The binder covers one face of a cysteine proteinase inhibitor from flowering plants (Mesangiospermae): a long helix, the loop and strand that follow it, and a neighbouring hairpin.

Target sequence: MARVGGVDDSVGFQNSVEIDELAIFAVNEHNTKENTLLEFSRVVSAKEQVVAGKIHHLTVEVMEAGKMMVYEASVWVKTWENFKELQTFKKVE

Starting design, a 66-residue, three-helix minibinder: DEDEYSERVYARFSPESLERMIRIYRRQLAALERDGDRSARRRAQYALRLRILRRLEAALRRKRSQ

The predicted pose of the binder on its target:
């Protein structure tokens, strides 16, 4: 109900440049750290957790070796420091 | 195939979103160039991002030619 007309994770964030940018950051950081070659496709869902800054919990669809795969990522952002950091990145079964 | 998959995915994005994604990938490529790491690992990372950038640019051209 409110998810369609309000701030739900698929409407409020799926076309947001900020959320897409964070997802691309997460995938690219993971690729660099783990020497993988994932291609960001889209954000499936996004949630926020208020901490010192925000932790973004993103479910992302990626292309991995020609196959569509789904991963969960968490990215910590402190905008006042222009800081972001990939916390976790793991495949969803 | 990968090109067909990417075509379907990027067709969902507005021209404005595609333009923003292109800028993101251009910034990432520039950062990798400045880093100066010439390892095979870094070259593969650069090549992937460049392929994605080319696909995004192609998708934008398709939308402009509608």
């Amino acid at each position: 109900m409110a998810r369609v007309g309000g701030v739900d994770d698929s409407v409020g964030f799926q076309n947001s440049v900020e959320i897409d940018e964070l997802a691309i950051f997460a995938v690219n950081e993971h690729n660099t750290k783990e020497n993988t070659l994932l291609e960001f496709s889209r954000v499936v869902s996004a949630k926020e957790q208020v901490v010192a800054g925000k932790i973004h919990h993103l479910t992302v669809e990626v292309m991995e070796a020609g196959k569509m795969m789904v991963y969960e990522a968490s990215v910590w952002v402190k905008t006042w420091e222009n800081f972001k950091e990939l916390q976790t990145f793991k495949k969803v079964e | 195939d990968e090109d067909e998959y990417s075509e379907r995915v990027y067709a969902r994005f507005s021209p404005e979103s595609l333009e923003r994604m292109i800028r993101i990938y251009r910034r990432q490529l520039a950062a990798l160039e400045r880093d100066g790491d010439r390892s095979a690992r870094r070259r593969a990372q650069y090549a992937l991002r460049l392929r994605i950038l080319r696909r995004l640019e192609a998708a934008l051209r398709r939308k402009r030619s509608q």

Binder helix 1 lies against the target's strands, helix 2 follows the target helix, and helix 3 reaches from target N28 to E39. All structures and binding effects here are computed, not measured. Each mutant is compared with the baseline, the best design so far.

## Mutant 1: R20F and R55K

The predicted effect of R20F with R55K on binding is neutral. In helix 2, F20 keeps the arginine's contact with target V17 and adds E21. In helix 3, K55 retains the positive charge and the salt bridge to target E39. Both replacements appear to be adequate substitutes, but neither is carried forward.

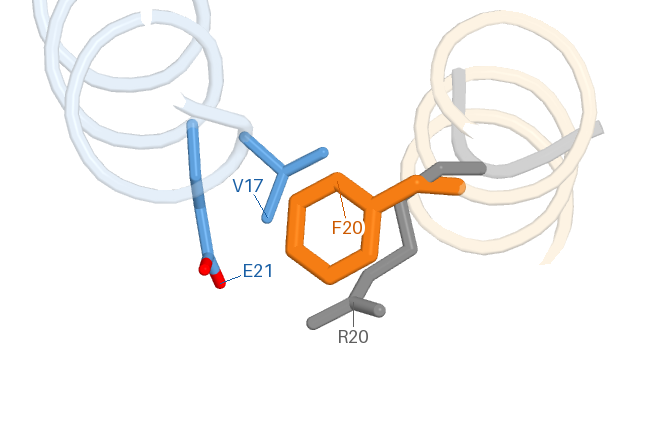
R20F beside target V17 and E21, with the old side chain gray, the new one orange and target residues blue. Dashes in these pictures mark polar contacts in a single prediction; some don't hold up in repeat predictions, and the text doesn't count them.

## Mutant 2: F13H and Q45Y

If F13H and Q45Y are applied, binding is expected to drop sharply. Binder F13, in a loop, only grazes the target, whereas Q45 in helix 3 hydrogen-bonds to the backbone of target N31 and T36. The mutant cannot be placed reliably. Tyrosine may be too bulky for that polar site, though neither mutation is isolated.

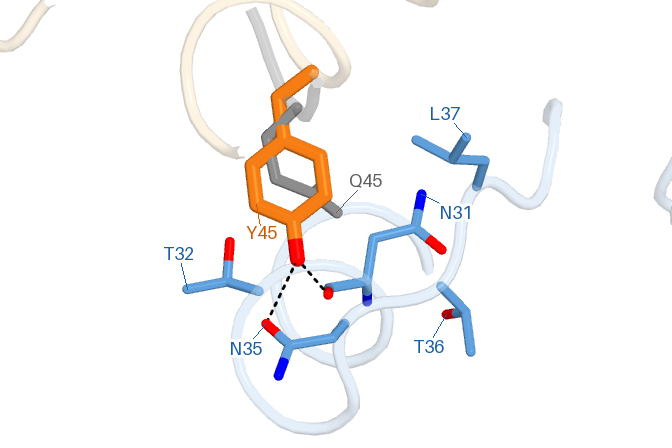
Q45Y with target N31, T32 and T36.

## Mutant 3: R49Q

Following R49Q, the binder is predicted to bind more weakly. R49, in helix 3, rests on target N28 and hydrogen-bonds to its backbone. The mutant has no dependable binding geometry; the shorter, uncharged glutamine may fail to reach that site.

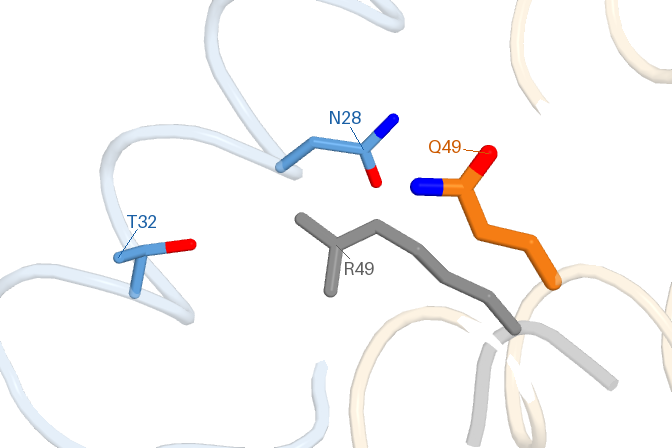
R49Q with target N28 and T32.

## Mutant 4: E2M and Q45N

In the model, E2M with Q45N hurts binding severely. Binder E2, in helix 1, only brushes target G66, so suspicion falls on position 45, where asparagine keeps the amide but may be too short to reach the target backbone. No reliable complex emerges to check this.

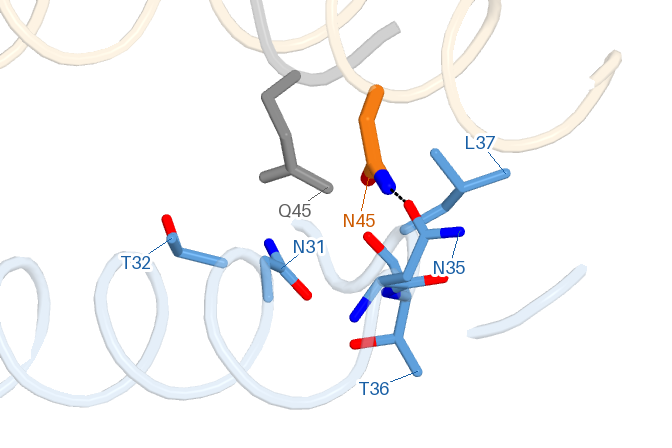
Q45N with target N31, T32 and T36.

## Mutant 5: L48V and I52Y

With L48V and I52Y, predicted binding is badly compromised. In helix 3, L48 sits against target L37 and I52 against target E39. Shrinking one side chain while enlarging the other could spoil the fit, but the mutant's placement is uncertain and the effects cannot be separated.

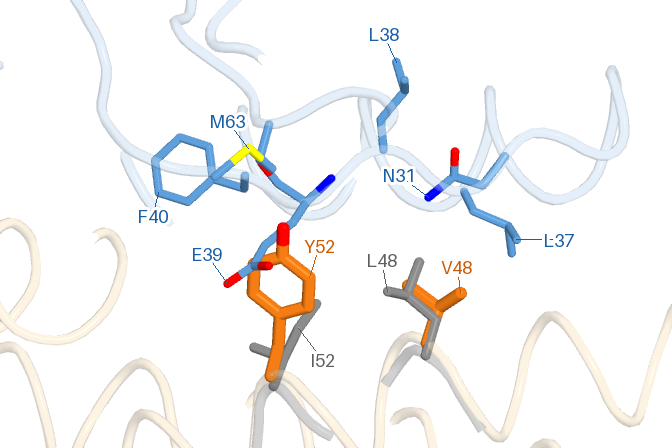
L48V and I52Y, overlaid on the baseline pose, with target L37, L38 and E39.

## Mutant 6: L48R

The computed verdict on L48R is strongly unfavorable. A long, charged side chain replaces the leucine lying on target L37, and the binder no longer adopts a well-defined position. Arginine may be too long for this space.

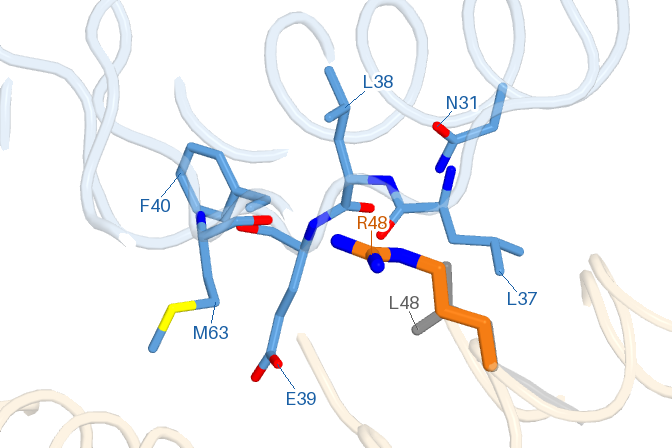
L48R, overlaid on the baseline pose, with target L37, L38 and E39.

## Mutant 7: R20Y and R49D

If R20Y and R49D are introduced, predicted binding falls steeply. These binder arginines contact target V17 and N28, respectively, and the mutant yields no trustworthy pose. Aspartate cannot donate R49's hydrogen bond and brings negative charge toward an acidic face, a plausible cause, although R20Y may contribute.

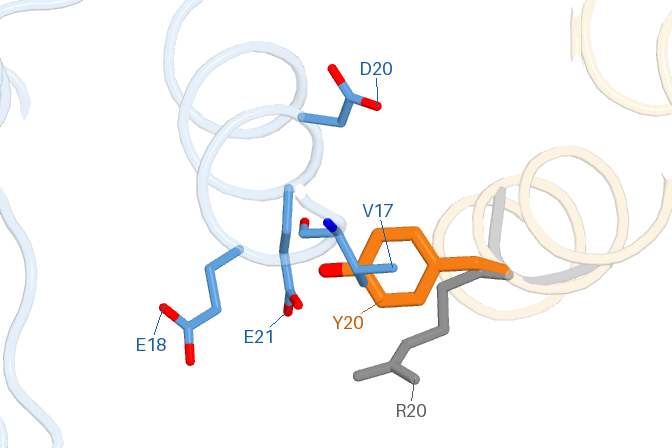
R20Y, overlaid on the baseline pose, with target V17, D20 and E21.

## Mutant 8: M21R and R41K

Following M21R and R41K, the binder is expected to bind more strongly. M21, in helix 2, hardly reaches target I24, whereas R21 packs against target I24 and F40, forms a salt bridge with D20 and hydrogen-bonds to the S41 backbone. K41, in helix 3, keeps the contact with target N35, while binder Y5 loses its hydrogen bond to target S41. The new contacts suggest M21R matters more, but it is not tested alone. Both mutations enter the baseline.

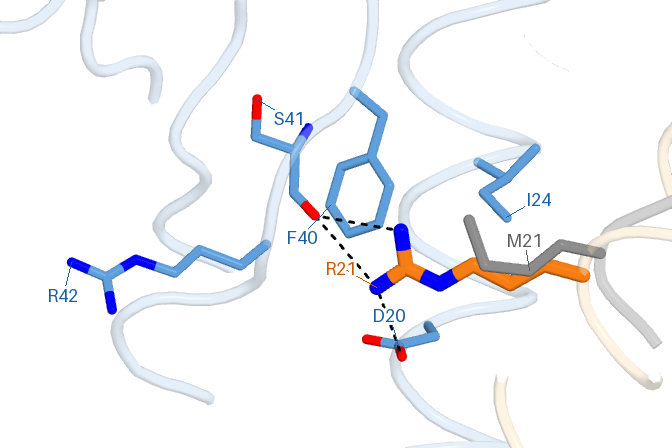
M21R with target D20, I24, F40 and S41.

## Mutant 9: L48H

As modelled, L48H helps binding greatly. Histidine preserves leucine's packing on target L37 and adds hydrogen bonds to the L37 and L38 backbone. A compact polar ring appears to suit this exposed backbone where arginine does not. The binder also shifts: its E2 meets target A65 and its Y5 meets G66 and K67, while R21 gives up its salt bridge to target D20 and its packing on F40. L48H joins the baseline.

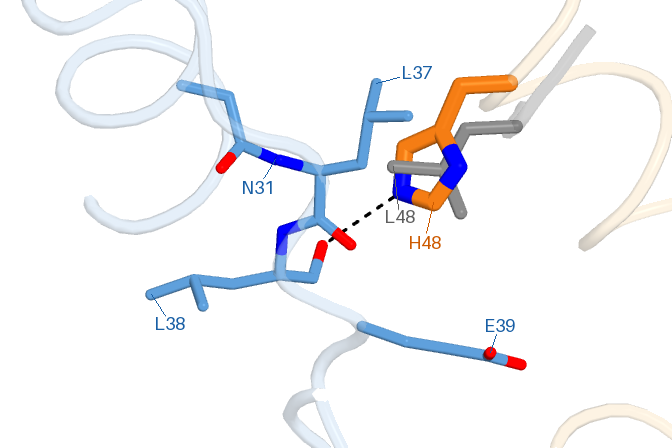
L48H with target L37, L38 and E39.

## Mutant 10: S17Q and I52V

With S17Q and I52V, binding is predicted to be compromised. S17, in helix 2, lies against target D9, but Q17 finds no stable partner. V52 still touches target E39, which points tentatively to position 17. A new hydrogen bond from binder R49 to target T32 evidently does not compensate.

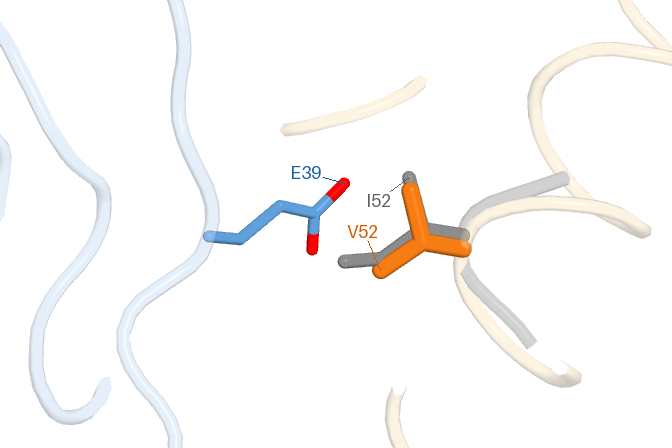
I52V with target E39.

## Mutant 11: F13S

The prediction for F13S is unfavorable. In the current baseline, binder F13 covers target D9 and S41, and the small serine holds neither. The binder moves, losing its contacts with target A65, G66 and K67, so the ring may help set its orientation.

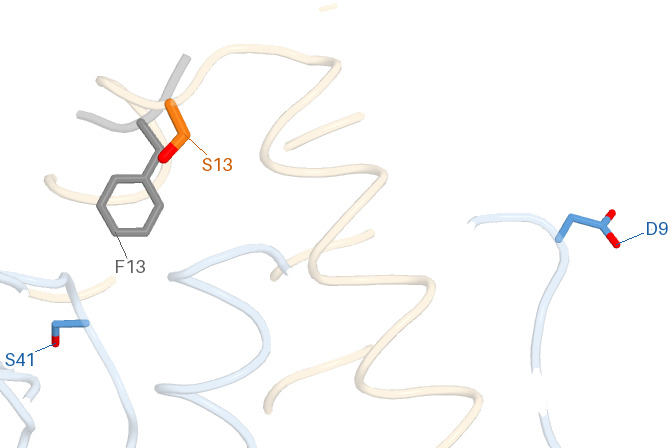
F13S with target D9 and S41.

## Mutant 12: E16L and Y25T

If E16L and Y25T are applied to helix 2, computed binding goes down sharply. Position 16 makes no lasting target contact before or after. Y25 packs against target I24, which threonine fails to reach, making lost hydrophobic cover the likelier cause.

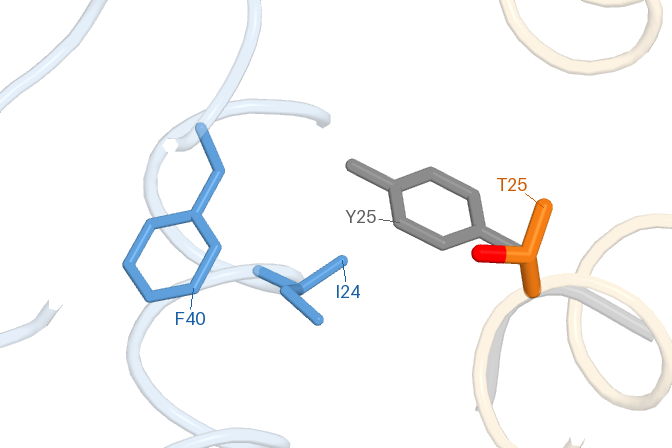
Y25T with target I24 and F40.

## Mutant 13: R27Q and Q45L

Following R27Q and Q45L, predicted binding is much weaker. Q27, in helix 2, loses the salt bridge to target E21, and the nonpolar L45 cannot hydrogen-bond to the backbone of target N31 and T36. The binder also shifts and loses contact with the tip of the target hairpin. Either mutation could contribute.

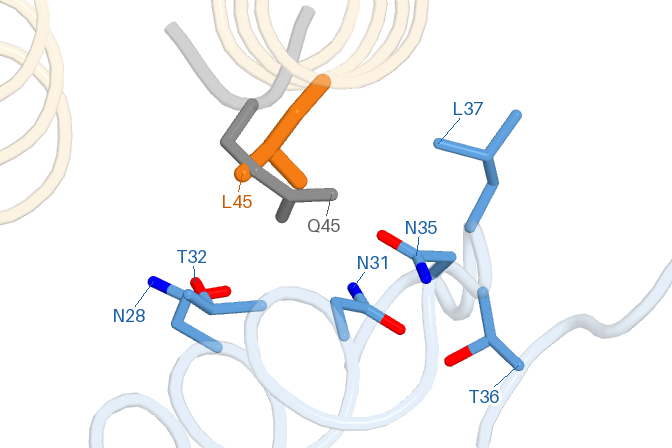
Q45L with target N31, T32, T36 and L37.

## Mutant 14: Y5Q and R27H

In the model, Y5Q with R27H neither clearly helps nor hurts binding. Y5, in helix 1, contacts target M63, G66, K67 and M68, of which Q5 keeps only M63. H27 loses the salt bridge to target E21. The contacts do not explain why these losses are tolerated, and the baseline stays.

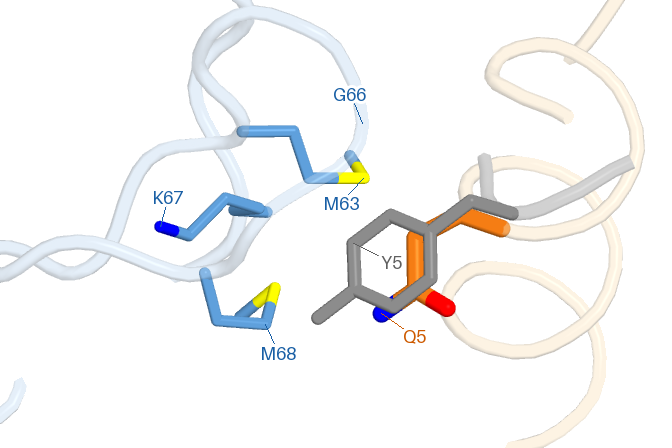
Y5Q with target M63, G66, K67 and M68.

## Mutant 15: S17Q

With S17Q alone, binding is expected to suffer. Position 17 again loses target D9, and helix 1 loses the hairpin tip, although binder R21 regains its salt bridge to target D20. A small residue seems to fit better here, and S17Q could by itself account for mutant 10.

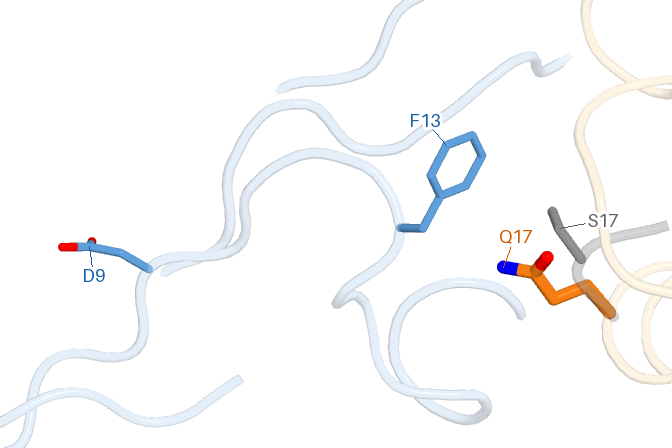
S17Q with the target's D9 and F13.

## Mutant 16: Q45L

The computed effect of Q45L alone is unfavorable. Leucine forfeits glutamine's hydrogen bonds and only skims target T32, and binder H48 loses its bond to the target L37 backbone. The penalty is smaller than in mutant 13, suggesting that R27Q adds to the damage there, though mutant 14 argues against the lost salt bridge as a sufficient reason.

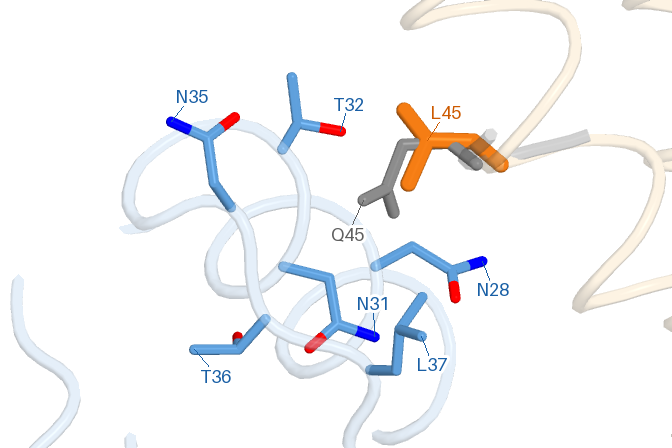
Q45L with target N31, T32, T36 and L37.

## Final design and target preferences

The best design is mutant 9, which carries M21R, R41K and L48H. It is predicted to bind far better than the start, with a confidently modelled interface.

Final sequence: DEDEYSERVYARFSPESLERRIRIYRRQLAALERDGDRSAKRRAQYAHRLRILRRLEAALRRKRSQ

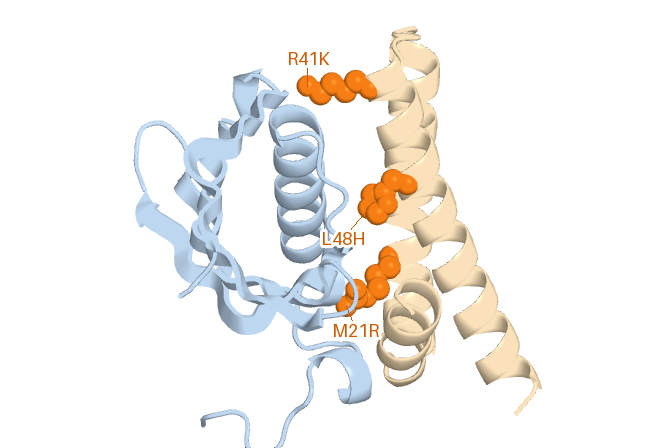
The final complex, with the target pale blue, the binder pale orange and the side chains from M21R, R41K and L48H as orange spheres.

The predictions favor a binder that hydrogen-bonds to the target backbone at N31 and T36 to L38 through polar side chains of suitable length: glutamine at binder position 45 and histidine at 48, with arginine retained at 49 against target N28. Near target D9, they favor an aromatic ring at binder position 13 and a small residue at 17. Paired mutations give less direct support to a large ring at 25, over target I24, and to arginine at 21, which in the final design bonds to target D9 and the S41 backbone. Binder S6, Y10 and R55 supply polar partners for target E39.

The predictions disfavor leucine at 45, arginine at 48, glutamine at 17 or 49 and serine at 13, and probably also resizing 45, shrinking 25 or placing an acid at 49. Binder positions 5, 20, 27 and 55 each tolerate a substitution within a pair, with no clear predicted gain.